Editing an antibody Fv against a TACK group nuclease domain protein

The target was the Phage-Barnase-EndoU-ColicinE5/D-RelE like nuclease 2 domain-containing protein from the TACK group.

Target sequence: MPFVFETAAYDGKIIRLTETQWLHVVFFHPELEGEQKKMKEVLENPEIVVRGATEDTKICYKFYPSTPVASKYLAVVVKVLDREGFIVTSYFTEGVRRGEVLWRKTAS

Starting Fv, with VH and VL each numbered sequentially: VH: EVQLVESGGGLVQPGGSLRLSCAASGFTFSKYIMTWVRQAPGKGLEWVSYIIKSESLAYYADSVKGRFTISRDNSKNTLYLQMNSLRAEDTAVYYCARLVNTRSAKYMDVWGQGTLVTVSS VL: DIQMTQSPSSLSASVGDRVTITCQASQDIGNGLNWYQQKPGKAPKLLIYDASKLQTGVPSRFSGSGSGTDFTFTISSLQPEDIATYYCQQFGTLPLTFGQGTKVEIK

Co-folded model of the target and the binder:
């Protein structure tokens, strides 16, 4: 299965973005075309991670001061499997989804 | 004037190959997703494929996956469809179209006049 | 894949008649639906996008409505130049799919 990228996320799990899913993401969120490097950064160094819509999904967030739209947070939604995960979708948003916080970057 | 012109259609035997071209003019070609839609004689429209702006990745309908390859040359404002292992059911008029893709809207606003591909013994 | 079912498959109407075409999606697609007109021997032309928004340059006698799974396309007063086949097309998911078309003829 060809991948656009794979990376070890903040928690050490290997997260992958497939070409098929990238085409889907760009089609439904065209402002993300060319932003796959930011998606990788969000997975590696998120500011906050929350539970997604289902028990096996989580959403990683990172703030970016400059984005192609008004919204400044990049959300990356991941489906977590046993030892790995896959990006489900990604989008810019104005705020973090309310719900269970799974992980938060600590201030020094 | 925004314009798309297809070429390369013709008669081919089953198992054969053809390459279609679509010449674009009157707009910034590299800023648009481009797509192919086909229509069998007397039948409806069937989406075939699209290619993203950067020439790197393409999406295919299951009916053509592995046999057709969409490509584009942004420096020549040209879209291509390489069709291999052609079958009788691939007989159709092939249209290229410009896809407008925003967060809230996804539609094909400019179409070529089409080129006929006939796959027959 | 989302299947799109148009009704009727064909119709005949007089100039000035109100014409209504429906399109049903097999799953909820929100407002993710377009309408195209294809005149005989010609390429399709976009008329309506996002279920109800009129494309620039399209006469106001054309309109669309609906959301979710049930959509309606209306020609308020049929004109001779409206002889065509009309297609709905969903963009709520990939692959993009079209209805089978509705042929509109003048009596």
């Amino acid at each position: 299965m060809p991948f656009v990228f794979e990376t070890a996320a903040y928690d050490g799990k290997i997260i992958r973005l497939t070409e098929t899913q990238w085409l889907h993401v760009v089609f439904f969120h065209p402002e993300l075309e060319g932003e796959q490097k930011k998606m990788k950064e969000v997975l590696e160094n998120p500011e906050i991670v929350v539970r997604g819509a289902t028990e096996d999904t989580k959403i990683c967030y990172k703030f970016y001061p400059s984005t192609p739209v008004a919204s400044k947070y990049l959300a990356v939604v991941v489906k977590v499997l046993d030892r790995e995960g896959f990006i489900v979708t990604s989008y810019f948003t104005e705020g973090v989804r309310r719900g269970e916080v799974l992980w938060r970057k600590t201030a020094s | 004037e925004v314009q798309l012109v297809e070429s390369g259609g013709g008669l081919v035997q089953p198992g054969g190959s053809l390459r279609l071209s679509c010449a674009a003019s009157g707009f910034t070609f590299s800023k648009y997703i481009m797509t192919w839609v086909r229509q069998a004689p007397g039948k409806g429209l069937e989406w075939v494929s699209y290619i993203i702006k950067s020439e790197s990745l393409a999406y295919y309908a299951d009916s053509v996956k592995g046999r057709f390859t969409i490509s584009r040359d942004n420096s020549k404002n040209t879209l291509y469809l390489q069709m291999n292992s052609l079958r009788a059911e691939d007989t159709a008029v092939y249209y290229c179209a410009r896809l407008v893709n925003t967060r809230s809207a996804k539609y094909m606003d400019v179409w070529g006049q089409g080129t006929l591909v006939t796959v027959s013994s | 894949d989302i299947q799109m079912t148009q009704s009727p498959s064909s119709l005949s109407a007089s100039v000035g008649d109100r014409v209504t075409i429906t399109c049903q999606a097999s799953q909820d697609i929100g407002n993710g639906l377009n309408w195209y007109q294809q005149k005989p021997g010609k390429a399709p032309k976009l008329l309506i996008y996002d279920a109800s928004k009129l494309q620039t340059g399209v006469p106001s006698r054309f309109s669309g409505s609906g959301s979710g799974t049930d959509f309606t396309f209306t020609i308020s007063s049929l004109q001779p130049e409206d002889i065509a086949t009309y297609y709905c097309q969903q963009f709520g998911t990939l692959p993009l799919t079209f209805g089978q078309g509705t042929k509109v003829e003048i009596k």

Nothing was measured at the bench, and all structures and outcomes below are computed predictions.

Trial 1 made VH S54I in CDR-H2, and predicted binding was about unchanged. The serine had only grazed E33, a target loop residue. The isoleucine rested against E33 and hydrogen-bonded to it through its own backbone, while VH I52 picked up target L23. The added contacts brought no clear gain, so the starting Fv remained the working design.

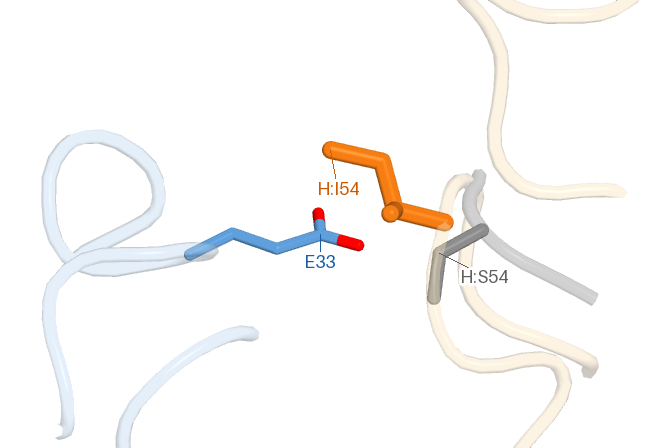
VH S54I beside target E33, with the old side chain in gray, the new one in orange and the target in blue. The close-ups each come from a single predicted structure, whose polar contacts are dashed; some don't hold up in repeat predictions, and the text doesn't count them.

Trial 2, VL L94I in CDR-L3, ranked level with the working design and was not kept. Leucine and isoleucine both lay against target F27 and F28, suggesting that these helical aromatic residues accepted either branching pattern in a hydrophobic side chain of this size.

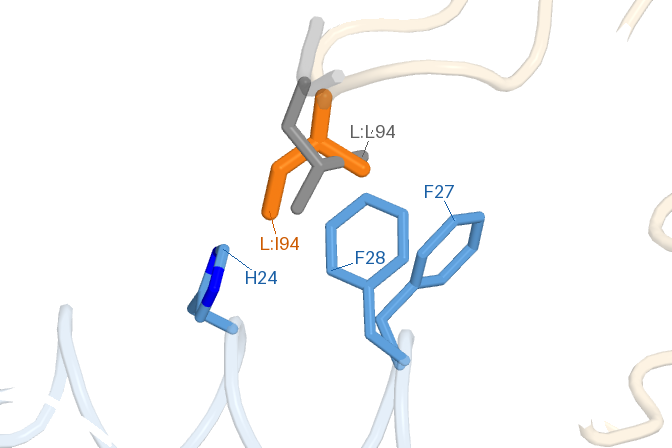
VL L94I with target H24, F27 and F28.

In trial 3, VH Y59E in CDR-H2 left predicted affinity about where it was. The tyrosine had packed against target L23, whereas the glutamate hydrogen-bonded to target H24, and VH Y50 lost its contact with target F27. The polar gain may have offset the lost packing. The edit was dropped.

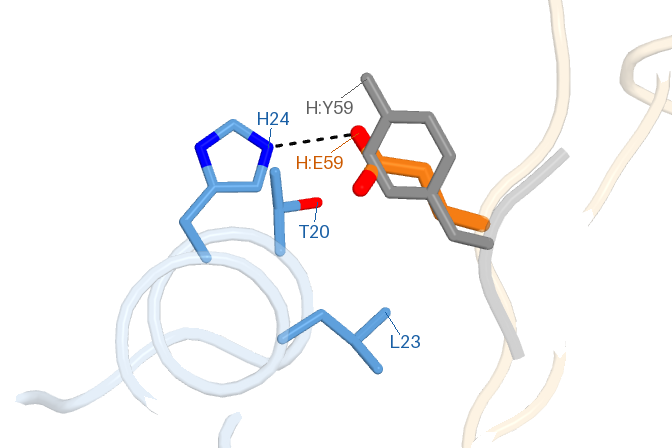
VH Y59E with target T20, L23 and H24.

Trial 4 combined VH I33W/S54I, and predicted binding was stronger. VH I33, in CDR-H1, had made no consistent contact. The tryptophan reached target V26, F27 and E33 and formed a hydrogen bond to E33. An indole offers a broad nonpolar face and an NH donor, which plausibly suited a hydrophobic patch bordered by an acid. Target L23 also exchanged its contact with VH L57 for one with VH I52. Position 54 only skimmed target E33 before and after, and VH S54I alone had been neutral, so the tryptophan was the likely source of the gain. Both edits entered the working design.

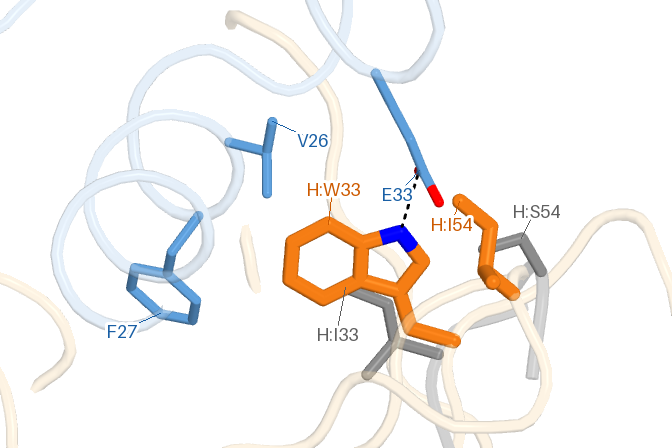
VH I33W/S54I with target V26, F27 and E33.

Trial 5, VH A58V/Y59L, ranked worse and was discarded. Position 58 stayed at the fringe of target L23, and the leucine packed against L23 as the tyrosine had. The losses appeared nearby: VH Y50 gave up its hydrogen bond to the L23 backbone, VH I52 left L23, and VH W33 stopped packing against target E33, although VH L57 gained target W22. The pair may have shifted how CDR-H2 sat on the helix, but neither edit was tested alone.

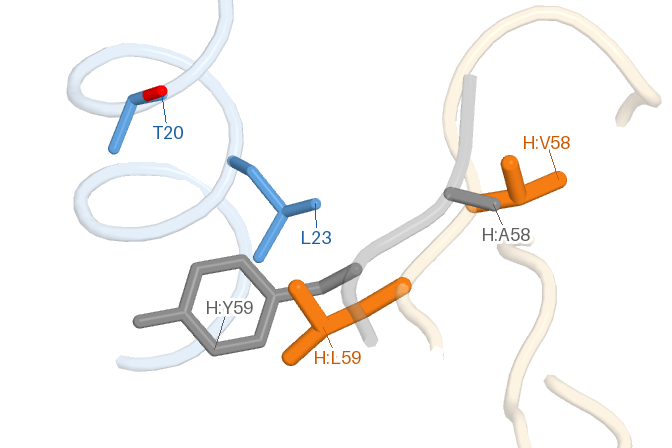
VH A58V/Y59L with target T20 and L23.

With VH W33Y/I52R in trial 6, predicted affinity was lower. The smaller tyrosine hardly reached target V26, F27 and E33, and lacked the tryptophan's hydrogen bond. The arginine formed a salt bridge with E33 but did not cover target L23 as the isoleucine had. VH K53 lost its hold on E33, and VH Y50 its bond to the L23 backbone. The salt bridge, with some new packing from VH L57 and VH N101, apparently could not repay these losses. The two edits' effects could not be separated, and neither was kept.

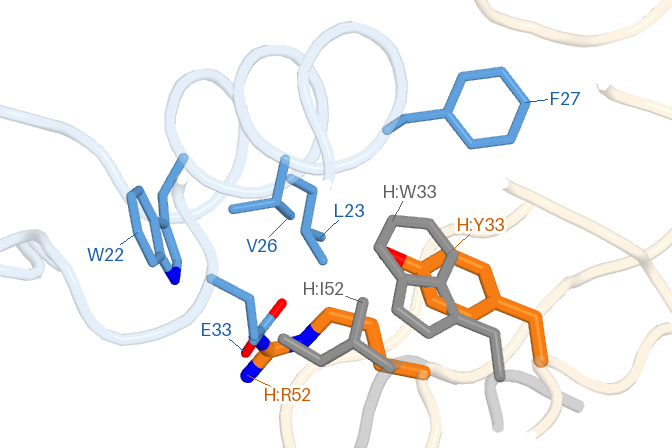
VH W33Y/I52R with target W22, L23, V26, F27 and E33.

Trial 7 introduced VH N101W in CDR-H3 and ranked better. The asparagine had hydrogen-bonded to the backbone of target F27 and touched target P30. The tryptophan preserved both interactions and also packed against F27, so the benefit probably came from covering more nonpolar surface while still satisfying the backbone. The gain came even though VH W33 lost F27, VH Y59 lost target L23, and VH Y50 lost its bond to the L23 backbone. The working design now carried VH I33W/S54I/N101W.

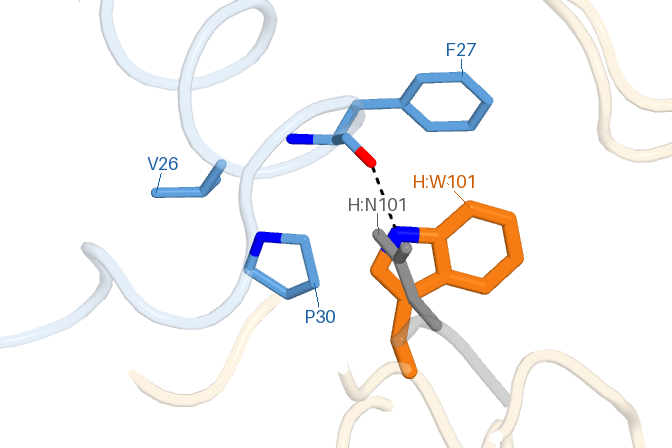
VH N101W with target V26, F27 and P30.

Trial 8, VH L57Y/VL F91Y, was expected neither to help nor to hurt. VH L57 had contacted target E19 and L23, and the tyrosine extended this to V4 and W22. VL position 91 remained marginal to target F27 with either ring. VH I54 gained a backbone hydrogen bond to target E33 and VH Y59 regained L23, but VH W33 lost its packing against E33. The footprint widened without evident benefit, and the working design stood.

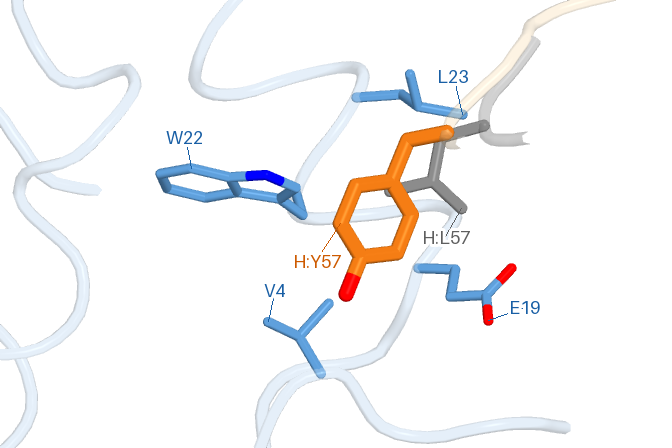
VH L57Y with target V4, E19, W22 and L23.

In trial 9, VH A58G/K106H made little difference to predicted binding. The glycine, like the alanine, scarcely met target L23. In CDR-H3, the lysine had leaned on target P30, while the histidine found no stable partner. Around target E33, VH K53 gained a salt bridge and VH I54 gained packing and a backbone hydrogen bond, as VH W33 lost packing there. These shifts may have cancelled out. Neither edit was carried forward.

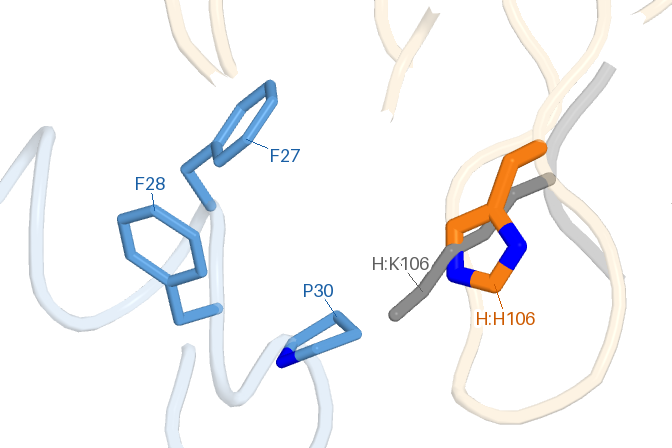
VH K106H with target F27, F28 and P30.

Trial 10, VL T93A in CDR-L3, ranked about the same and was set aside. The threonine had only brushed target F27 and F28, and the alanine brushed F27 alone. The hydroxyl and methyl groups that were removed seemed to contribute little at this edge of the site.

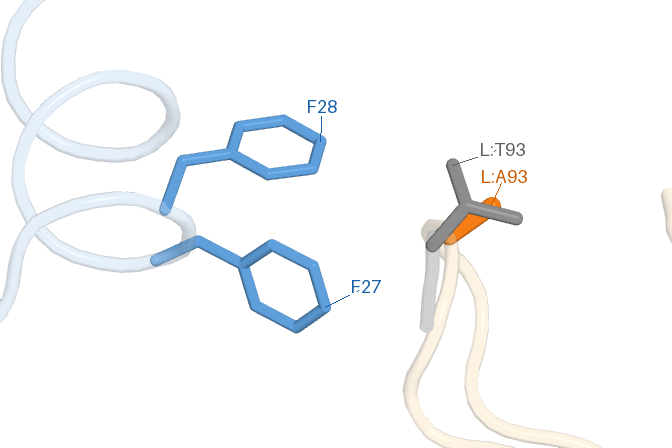
VL T93A with target F27 and F28.

Trial 11 made VH I52N/VL T93A and ranked far worse. VH I52 had packed against target L23 and E33, but the edited Fv could not be placed reliably on the target, so there were no new contacts to read. Since VL T93A alone had been neutral, VH I52N was the likely cause. A short polar amide would be a poor substitute for a hydrocarbon next to L23. The working design was retained.

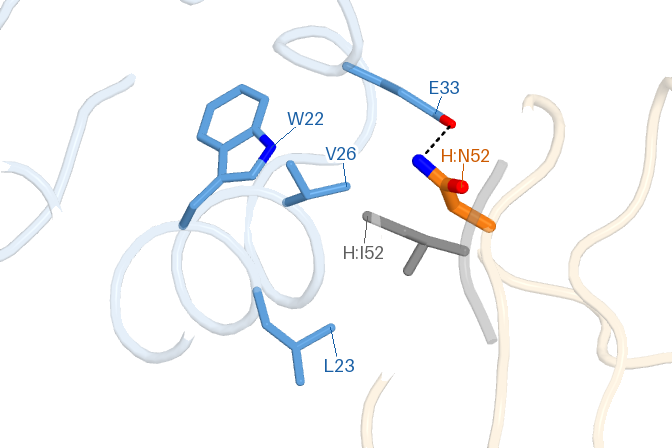
VH I52N with target W22, L23, V26 and E33.

For VH L57F/W101M in trial 12, predicted binding was much weaker, and the pair was rejected. The phenylalanine added target V4 and W22 to the leucine's contacts. The methionine still lay against target F27 and P30, but the hydrogen bond to the F27 backbone was gone, consistent with a side chain that has no donor. Elsewhere, VH W33 traded packing against target E33 for F27, VH K53 formed a salt bridge with E33, and VH Y59 regained target L23. A similar ring at position 57 had been tolerated in trial 8, which cast suspicion on VH W101M, though neither edit was isolated.

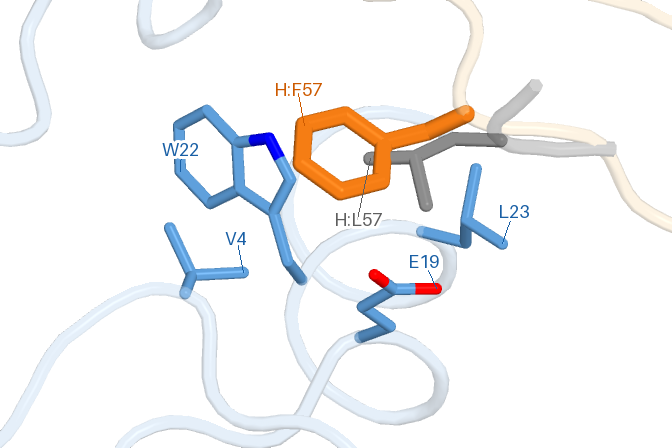
VH L57F with target V4, E19, W22 and L23.

Trial 13 tested VH W101Y/VL L94S, and predicted affinity was far lower. The tyrosine reproduced the tryptophan's contacts with target F27 and P30, including the backbone hydrogen bond. The serine, however, scarcely reached F27, where the leucine had packed. Loss of hydrophobic cover on F27 was a plausible cause, but the smaller ring at VH position 101 could also have mattered, and the contacts did not fully explain so large a drop. Both edits were discarded.

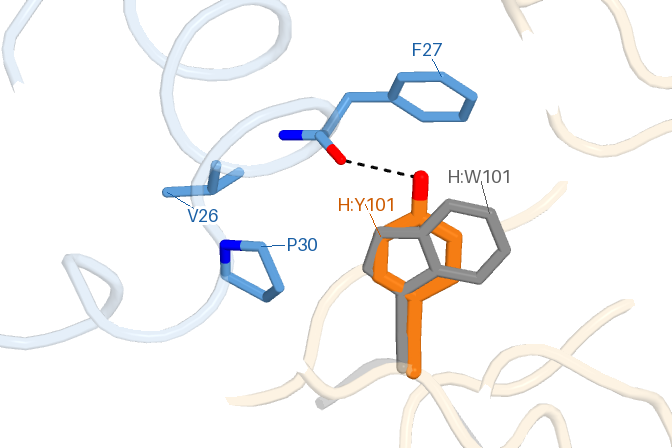
VH W101Y with target V26, F27 and P30.

Trial 14 made VH L57Y alone, and the ranking hardly moved. The tyrosine again reached target V4 and W22 as well as E19 and L23. VH K53 gained a salt bridge and VH I54 a backbone hydrogen bond with target E33, and VH Y59 returned to L23, while VH W33 lost its packing against E33. The larger side chain thus appeared to be tolerated without being useful, and it was not adopted.

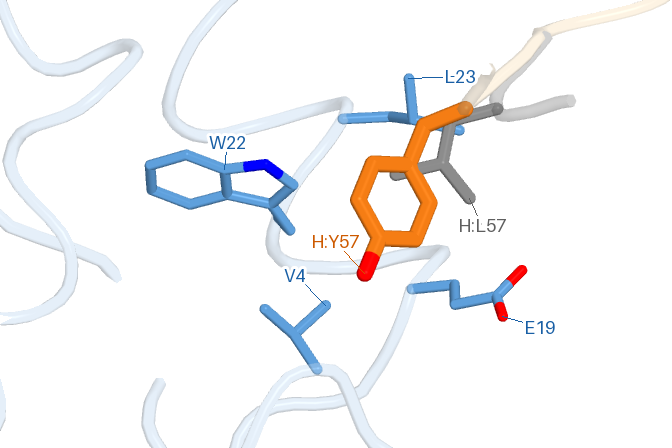
VH L57Y beside target V4, E19, W22 and L23.

In trial 15, VH I52L/VL F91Y gave about the same predicted binding and was not kept. The leucine retained the isoleucine's contacts with target L23 and E33 and added V26. VL Y91 stayed at the margin of target F27, and VL L94 gained target H24. Set beside the arginine and asparagine variants, this supported a preference for an aliphatic side chain at VH position 52.

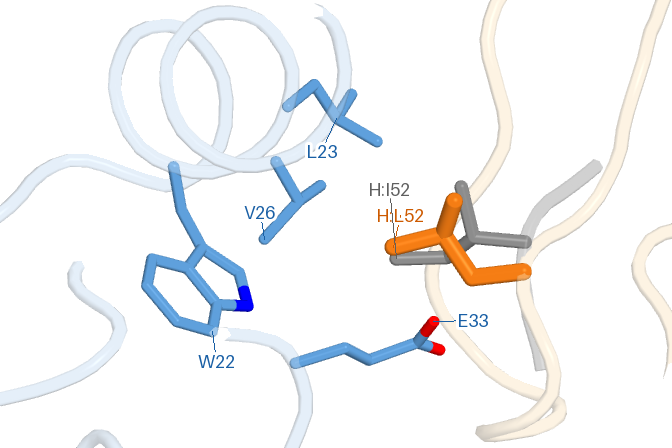
VH I52L with target W22, L23, V26 and E33.

The best design overall was the one from trial 7, carrying VH I33W/S54I/N101W with VL unchanged. It ranked far better than the starting Fv, and its interface was predicted with moderate confidence.

Final sequence: VH: EVQLVESGGGLVQPGGSLRLSCAASGFTFSKYWMTWVRQAPGKGLEWVSYIIKIESLAYYADSVKGRFTISRDNSKNTLYLQMNSLRAEDTAVYYCARLVWTRSAKYMDVWGQGTLVTVSS VL: DIQMTQSPSSLSASVGDRVTITCQASQDIGNGLNWYQQKPGKAPKLLIYDASKLQTGVPSRFSGSGSGTDFTFTISSLQPEDIATYYCQQFGTLPLTFGQGTKVEIK

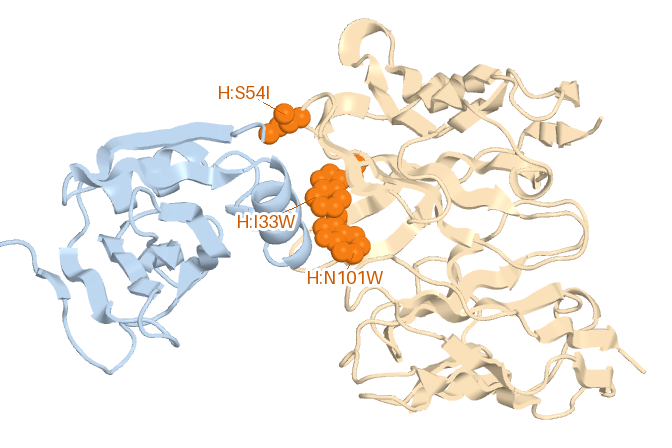
The final complex, with the target in pale blue, the binder in pale orange and the side chains of VH I33W/S54I/N101W as orange spheres.

Against this target, the predictions favored a binder that covered the helical hydrophobic patch of L23, V26, F27 and P30 while hydrogen-bonding to E33 and the F27 backbone. Tryptophans at VH positions 33 and 101 supplied both packing and hydrogen bonds. VH position 52 did best with isoleucine or leucine, and VL position 94 accepted either, sharing target F27 with VL L96 and VH Y50. VH K53 held target E33 and VH R103 lay against target E31 and V69, though neither was varied. Leucine was enough at VH position 57, and the substitutions tried at VH 54, VL 91 and VL 93 offered no evident gain.

The predictions disfavored designs that replaced either tryptophan with a smaller residue, put a polar or charged side chain at VH 52, put serine at VL 94, or combined VH A58V/Y59L, although all of this evidence came from paired edits. An extra salt bridge to target E33 or a wider reach toward target V4 and W22 was not enough to raise predicted affinity.